# Changing a minibinder against a SAM-dependent methyltransferase

The surface this binder covers is a patch of helices and loops, where lysines surround a few hydrophobic side chains and a histidine sits to one side. It belongs to a SAM-dependent methyltransferase from Bacillota, and the binder is a helical miniprotein of 88 residues.

Target sequence: MIPCSNRIQEILEWVNGDCIADIGCDHAYVVCNAILNHQSKKGYACDVAQGPLDNAKKTIEDNELSDFVSCRLLDGIQGLNEDVDQIIICGMGAKLIIDILSKGNLHSGLRFLLSSHKDDFILREYLRDHNIHIVREKMIYDNGHYYPILDCVVKDHIQDISTSQLHFGMNMKMDSTYLSYLDFEENKYKNILSKVNKPEFLEKIEYIKEIRTQRIS

Starting binder: MSEEEKKGKKEIPEEERKQLVEYQKEVLEKLKERLEKGEDPDAVKIEKEHYVLPEDEEFEDFAQVVRTDEEVKGLYEEVAEIIRKKLQ

At the start, the binder's helix 2 lies along target I192, K195, V196 and K198, helix 3 reaches target H145, and the following loop and helix 4 meet target F201. Throughout, residues numbered up to 88 are the binder's, and higher numbers are the target's.

Every structure and outcome here is a computed prediction, untested in the lab. Each variant is made from, and compared with, the best design so far, called the template.

## E26D, H50N and Y51F

Problem: What happens with a shorter acid in helix 2 and altered side chains in helix 3?

Solution: Predicted affinity is much higher, and this variant becomes the template. H50 only grazes target K188, whereas N50 hydrogen-bonds to H145. Y51 has no stable partner, but F51 rests against F184 and K188, plausibly a better setting for a ring without a hydroxyl. D26 retains the salt bridge to K195. The binder also shifts, pairing E58 with K204, so no single change can take the credit.

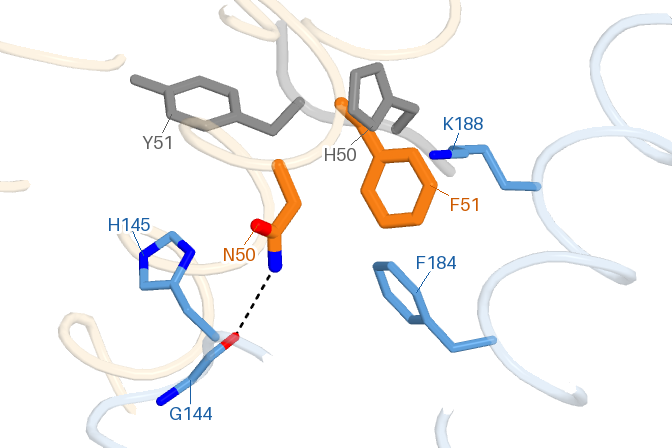
H50N and Y51F near target H145, F184 and K188, with the old binder overlaid on the new pose, old side chains in gray, new ones in orange and target residues in blue. Each close-up shows one of several predicted models, with close polar atoms joined by dashes; a bond that most other predictions lack is treated as absent in the text.

## Q19Y, E58W and F59I

Problem: How do aromatics at 19 and 58 fare alongside isoleucine at 59?

Solution: They are predicted to weaken binding greatly. The binder sits differently, with Y19 and W58 against the hydrophobic patch around target I192. Gone are Q19's hydrogen bond to the N197 backbone and E58's links to Y189 and K204. I59 leaves the patch that F59 covers and merely brushes D119.

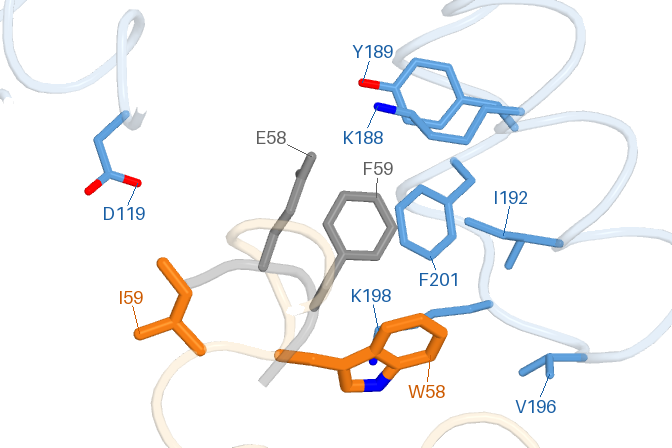
E58W and F59I with target D119, Y189, I192, K198 and F201.

## Q19I, F51D and E58Q

Problem: What if 19 turns hydrophobic, 51 gains a charge and 58 loses one?

Solution: Predicted affinity is far lower. No reliable bound arrangement emerges, so only the template's contacts offer clues. D51 would put a charge beside target F184, Q58 cannot form E58's salt bridge to K204, and I19 lacks the amide that bonds to N197.

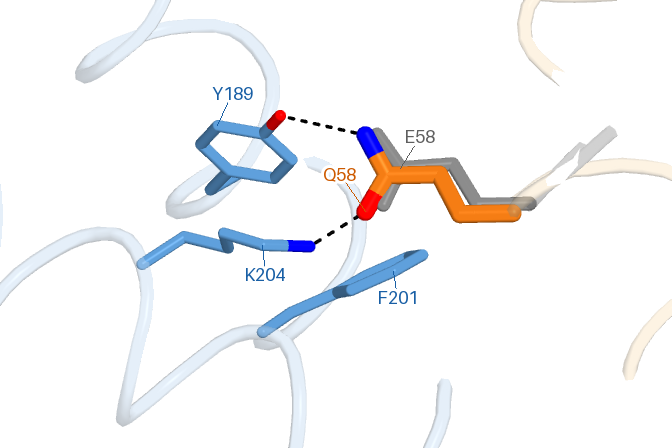
E58Q beside target Y189, F201 and K204.

## E16W, L20V and F51Q

Problem: What comes of tryptophan and valine in helix 2, with glutamine in helix 3?

Solution: The set is predicted to impair binding severely, and the binder's placement is uncertain. Likely costs include E16's salt bridge to target K198 and F51's ring against F184 and K188. V20 also has less reach toward V196 than leucine.

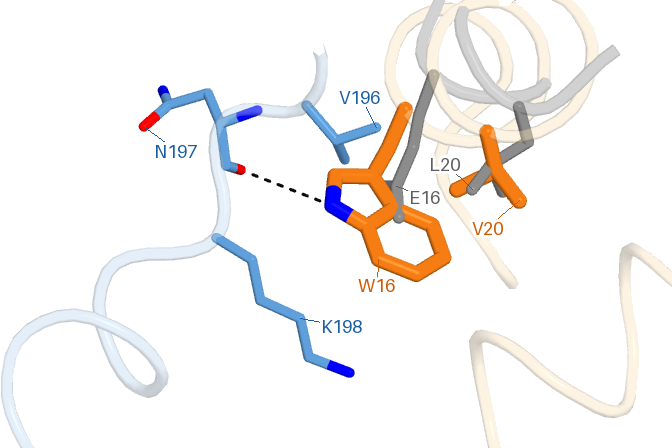
E16W and L20V near target V196, N197 and K198.

## Y23F, D56P and F59I

Problem: How does the binder respond to phenylalanine at 23 and a loop carrying proline and isoleucine?

Solution: Predicted affinity drops steeply, with no dependable model of the complex. F59's ring lies on target Y189, I192 and F201, a spread that isoleucine may not span. P56 could also bend the loop, and the effect of removing Y23's hydroxyl cannot be separated out.

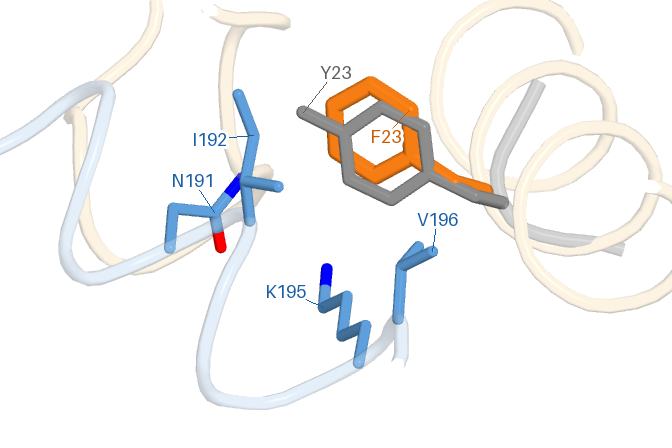
Y23F, overlaid on the template's pose, with target I192, K195 and V196.

## N50F, E55D and L87M

Problem: What do a ring at 50, a shorter acid at 55 and methionine in helix 5 do?

Solution: They are predicted to diminish binding. F50 gives up the hydrogen bond to target H145 and only skims N191, while D55 loses E55's contact with K118. The binder shifts, taking F51 off F184 and K188. Position 87 has no lasting target contact in either form.

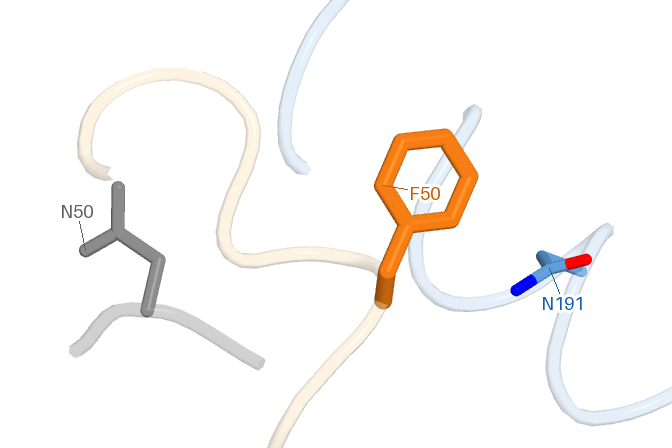
N50F near target N191, with the old binder overlaid on the new pose.

## Y23L, I46D and E58D

Problem: What follows from leucine at 23 and aspartates at 46 and 58?

Solution: Binding is predicted to weaken sharply. L23 touches target K195 and V196 but misses I192, which tyrosine reaches. D46 loses isoleucine's contact with N143 and bonds to H145 as N50 lets go, perhaps just trading one partner for another. D58 still pairs with K204.

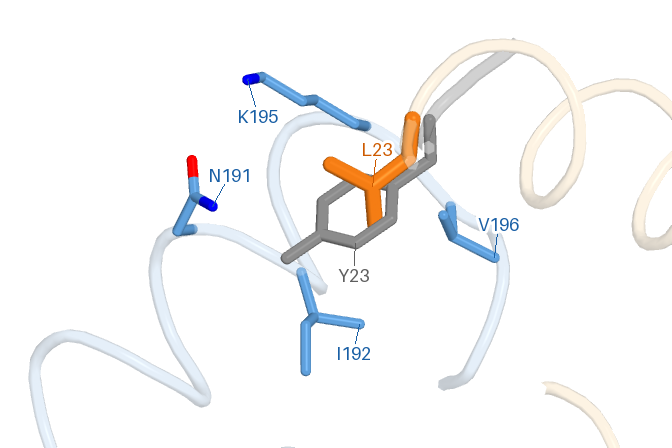
Y23L beside target I192, K195 and V196.

## E16D, D61N and F62Y

Problem: How do conservative changes in helices 2 and 4 play out?

Solution: Predicted affinity is much lower, and the binder has no clear placement. In the template, E16 and D61 form salt bridges with target K198, which shortening one acid and neutralizing the other may undo. Y62 also brings a hydroxyl to a ring that sits on nonpolar I192 and F201.

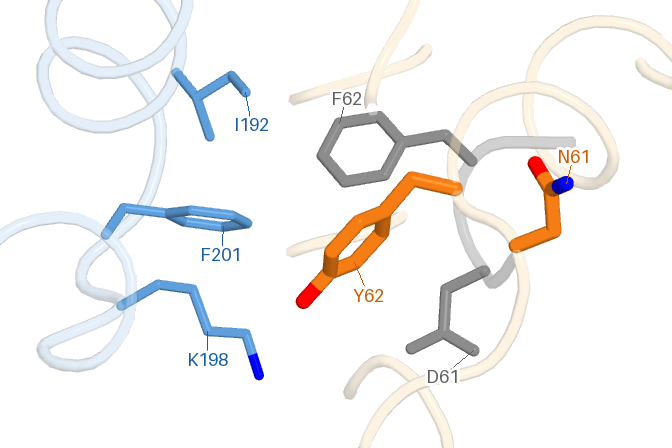
F62Y and D61N with target I192, K198 and F201.

## Y23N, F51Y and F59P

Problem: What if the aromatics at 23, 51 and 59 change together?

Solution: The variant is predicted to diminish binding greatly. Its own contacts cannot be trusted, but N23 and P59 remove rings that cover target I192 and its neighbours, probably stripping much of the hydrophobic interface. Any effect of Y51 is hidden among these losses.

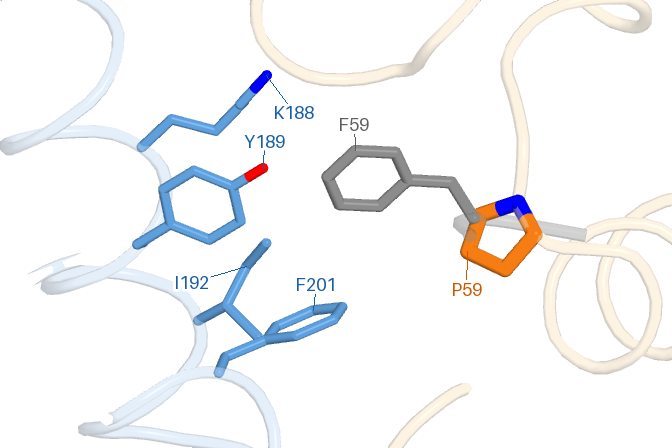
F59P, overlaid on the template's pose, with target Y189, I192 and F201.

## E16V, Y23H and D26W

Problem: How does helix 2 fare with valine, histidine and tryptophan?

Solution: These changes are predicted to impair binding heavily, leaving no well-defined complex. V16 and W26 cannot replace the salt bridges to target K198 and K195. Histidine, smaller and more polar than tyrosine, may also suit I192 and V196 less well.

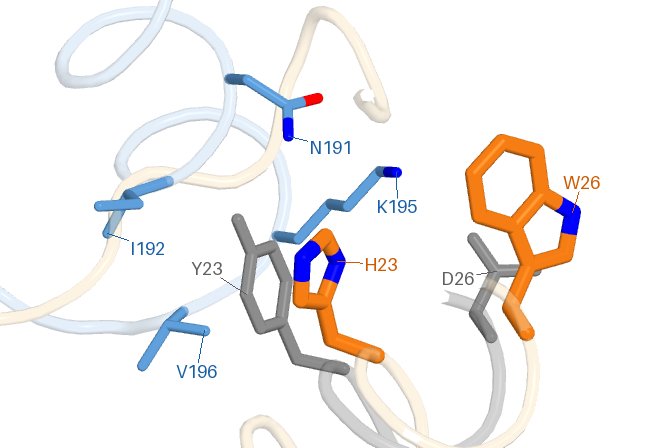
Y23H and D26W, overlaid on the template's pose, with target I192, K195 and V196.

## Q24L, I46N and K73R

Problem: What results from asparagine in helix 3, leucine in helix 2 and arginine in helix 5?

Solution: The combination is predicted to boost binding greatly and becomes the template. I46 touches target N143 and G144, while N46 keeps only G144. Nearby E49 now leans on H145 and hydrogen-bonds to it, so helix 3 may fit this spot better, although F59 loses Y189 and F62 loses F201. Positions 24 and 73 have no stable target contact before or after, but could act through the binder's fold.

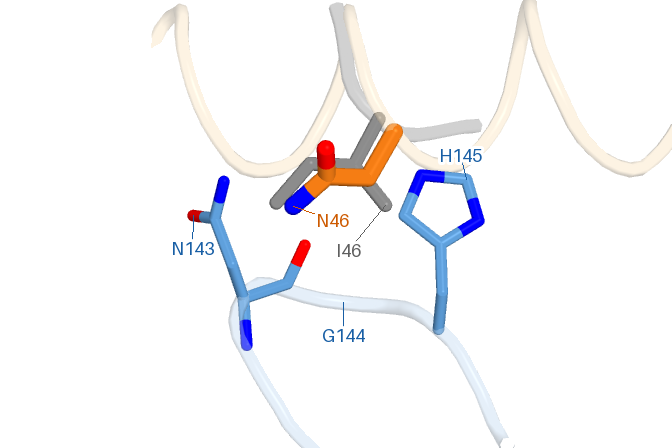
I46N beside target N143, G144 and H145.

## Q19V, D56M and E57R

Problem: What if methionine and arginine replace loop acids, with valine at 19?

Solution: Predicted affinity falls a long way, and no convincing bound position appears. In the template, D56 bonds to the backbone of target D119 and E57 pairs with K95. Methionine cannot make that bond, and arginine would probably repel the lysine. V19 also lacks Q19's means of bonding to N197.

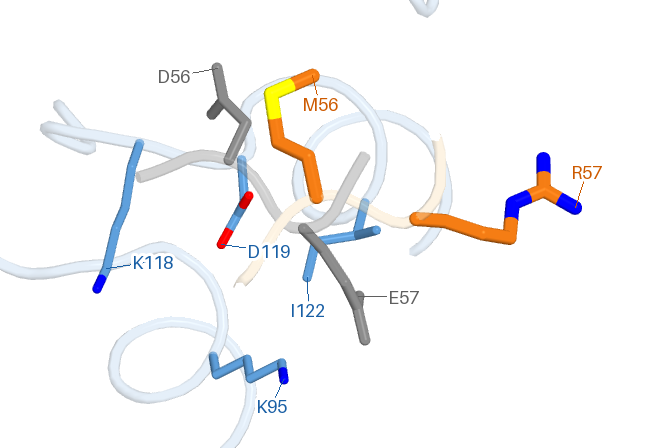
D56M and E57R with target K95, K118 and D119.

## E16H, Q19E and D56K

Problem: How does rearranging charge across helix 2 and the loop affect things?

Solution: It is predicted to weaken binding drastically. H16 loses the salt bridge to target K198, though E19 preserves the bond to N197. K56 leaves K118 and D119 and ends up near K188, a likely repulsion. N50's hydrogen bonds to G144 and H145 disappear too, while E55 gains a salt bridge to K118.

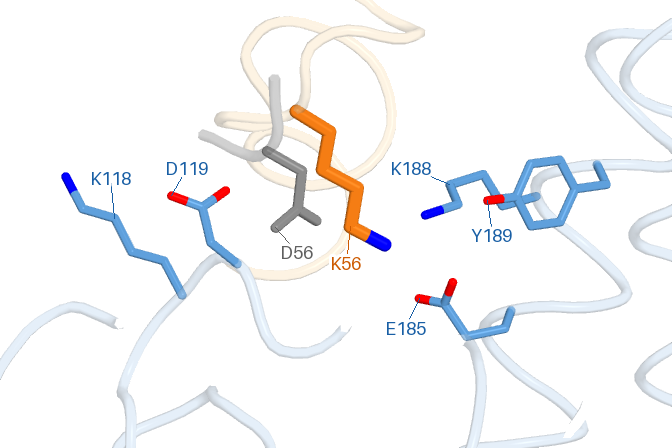
D56K with target K118, D119 and K188.

## Y23R, E49Y and D56M

Problem: What do arginine at 23, tyrosine at 49 and methionine at 56 bring?

Solution: The result is a far lower predicted affinity, with the binder's position unresolved. R23 would set a positive charge by target K195, where the template has a ring. The other changes remove the acids that hydrogen-bond to H145 and the D119 backbone.

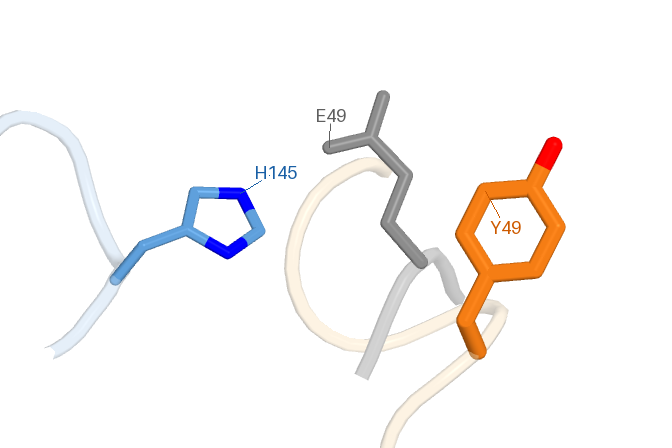
E49Y, overlaid on the template's pose, beside target H145.

## E49N, E55Q and F59Y

Problem: What happens when the acids at 49 and 55 become amides and F59 gains a hydroxyl?

Solution: Predicted affinity is about unchanged, and the template stays. Q55 lies against target K118 as glutamate does, and Y59 keeps K188 and F201 but not I192. N49 scarcely reaches H145, and N50 loses its bond there. The contacts do not explain why these losses cost so little.

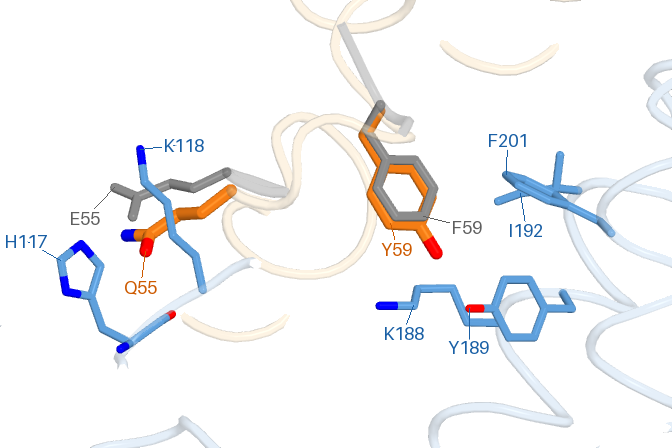
F59Y and E55Q with target K118, K188, I192 and F201.

## L20M, N50D and E58D

Problem: How do methionine at 20 and aspartates at 50 and 58 compare with the template?

Solution: They are predicted to impair binding. M20 meets target V196 more fully than leucine does. D50 holds H145 and gains a backbone hydrogen bond with K188 but loses the bond to G144, and E49 comes off H145. D58 keeps K204 yet trades Y189 for F201, suggesting that it is too short to bridge K204 and Y189.

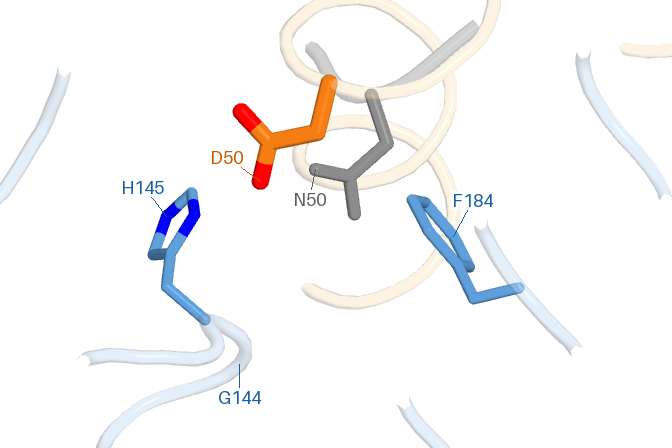
N50D beside target G144, H145 and F184.

## E16Y, Y23L and E58D

Problem: What if tyrosine at 16 accompanies leucine at 23 and aspartate at 58?

Solution: Predicted affinity is lower. Y16 lies along target V196, N197 and K198 but forfeits the salt bridge. D58 again keeps K204 without bonding to Y189, and N50 releases G144 and H145 as N46 picks up H145. Here L23 reaches the same residues as tyrosine, so the lost polar links may matter more.

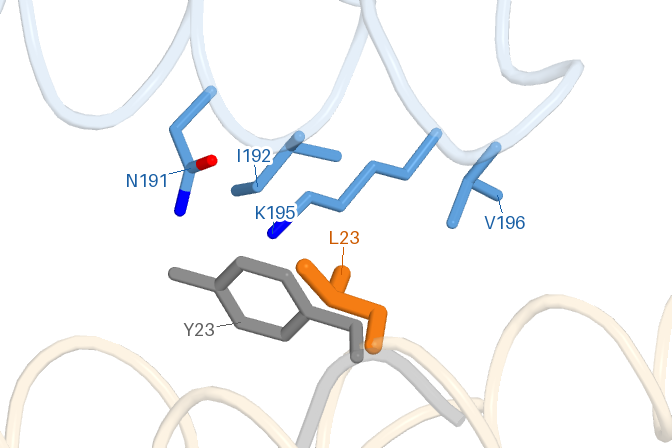
Y23L with target N191, I192, K195 and V196.

## E57K, E58L and F59S

Problem: How does the loop behave with lysine, leucine and serine in a row?

Solution: This is predicted to diminish binding severely, and no credible complex forms. K57 would face target K95 with a like charge, L58 cannot make glutamate's polar links to Y189 and K204, and S59 has no ring to cover K188, I192 and F201.

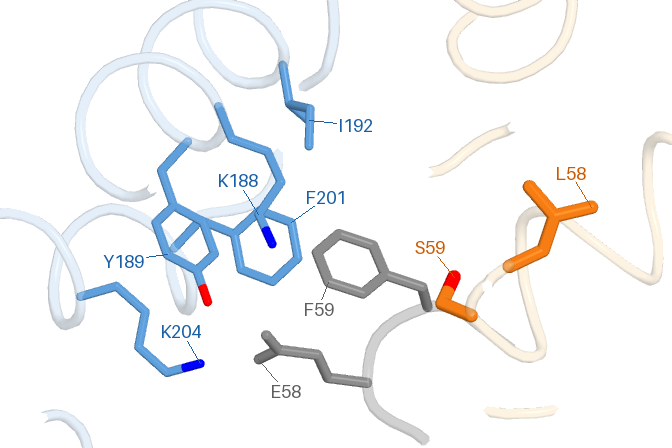
F59S and E58L, overlaid on the template's pose, with target Y189, I192, F201 and K204.

## The design with Q24L, E26D, I46N, H50N, Y51F and K73R

The best design overall carries E26D, H50N and Y51F together with Q24L, I46N and K73R. Its predicted affinity is far higher than the starting binder's, and its interface is modelled with confidence.

Final sequence: MSEEEKKGKKEIPEEERKQLVEYLKDVLEKLKERLEKGEDPDAVKNEKENFVLPEDEEFEDFAQVVRTDEEVRGLYEEVAEIIRKKLQ

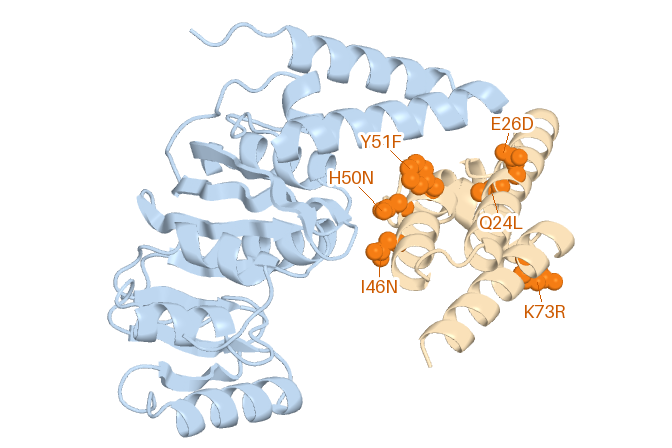
The final complex, with the target pale blue, the binder pale orange and side chains that differ from the start as orange spheres.

## What this target wants from a binder

Because every variant combines changes, preferences at single positions are inferences. The predictions favor aromatic rings over the target's hydrophobic patch and lysine stems: Y23 on I192, K195 and V196, F51 on F184 and K188, F59 on K188, I192 and F201, and F62 on I192. Tyrosine appears tolerable at 59.

Around those rings, they favor acids facing target lysines: E16 and D61 at K198, E57 at K95, and a full-length glutamate at 58 to reach K204 and Y189. Polar side chains complete the fit, with Q19 and D56 bonding to the target backbone and N46, E49 and N50 gathered at G144 and H145. Amides seem acceptable at 49 and 55.

The predictions disfavor variants that remove the rings at 23, 51 or 59, put positive charge near the target's lysines, or swap salt bridges and hydrogen bonds for hydrophobic bulk.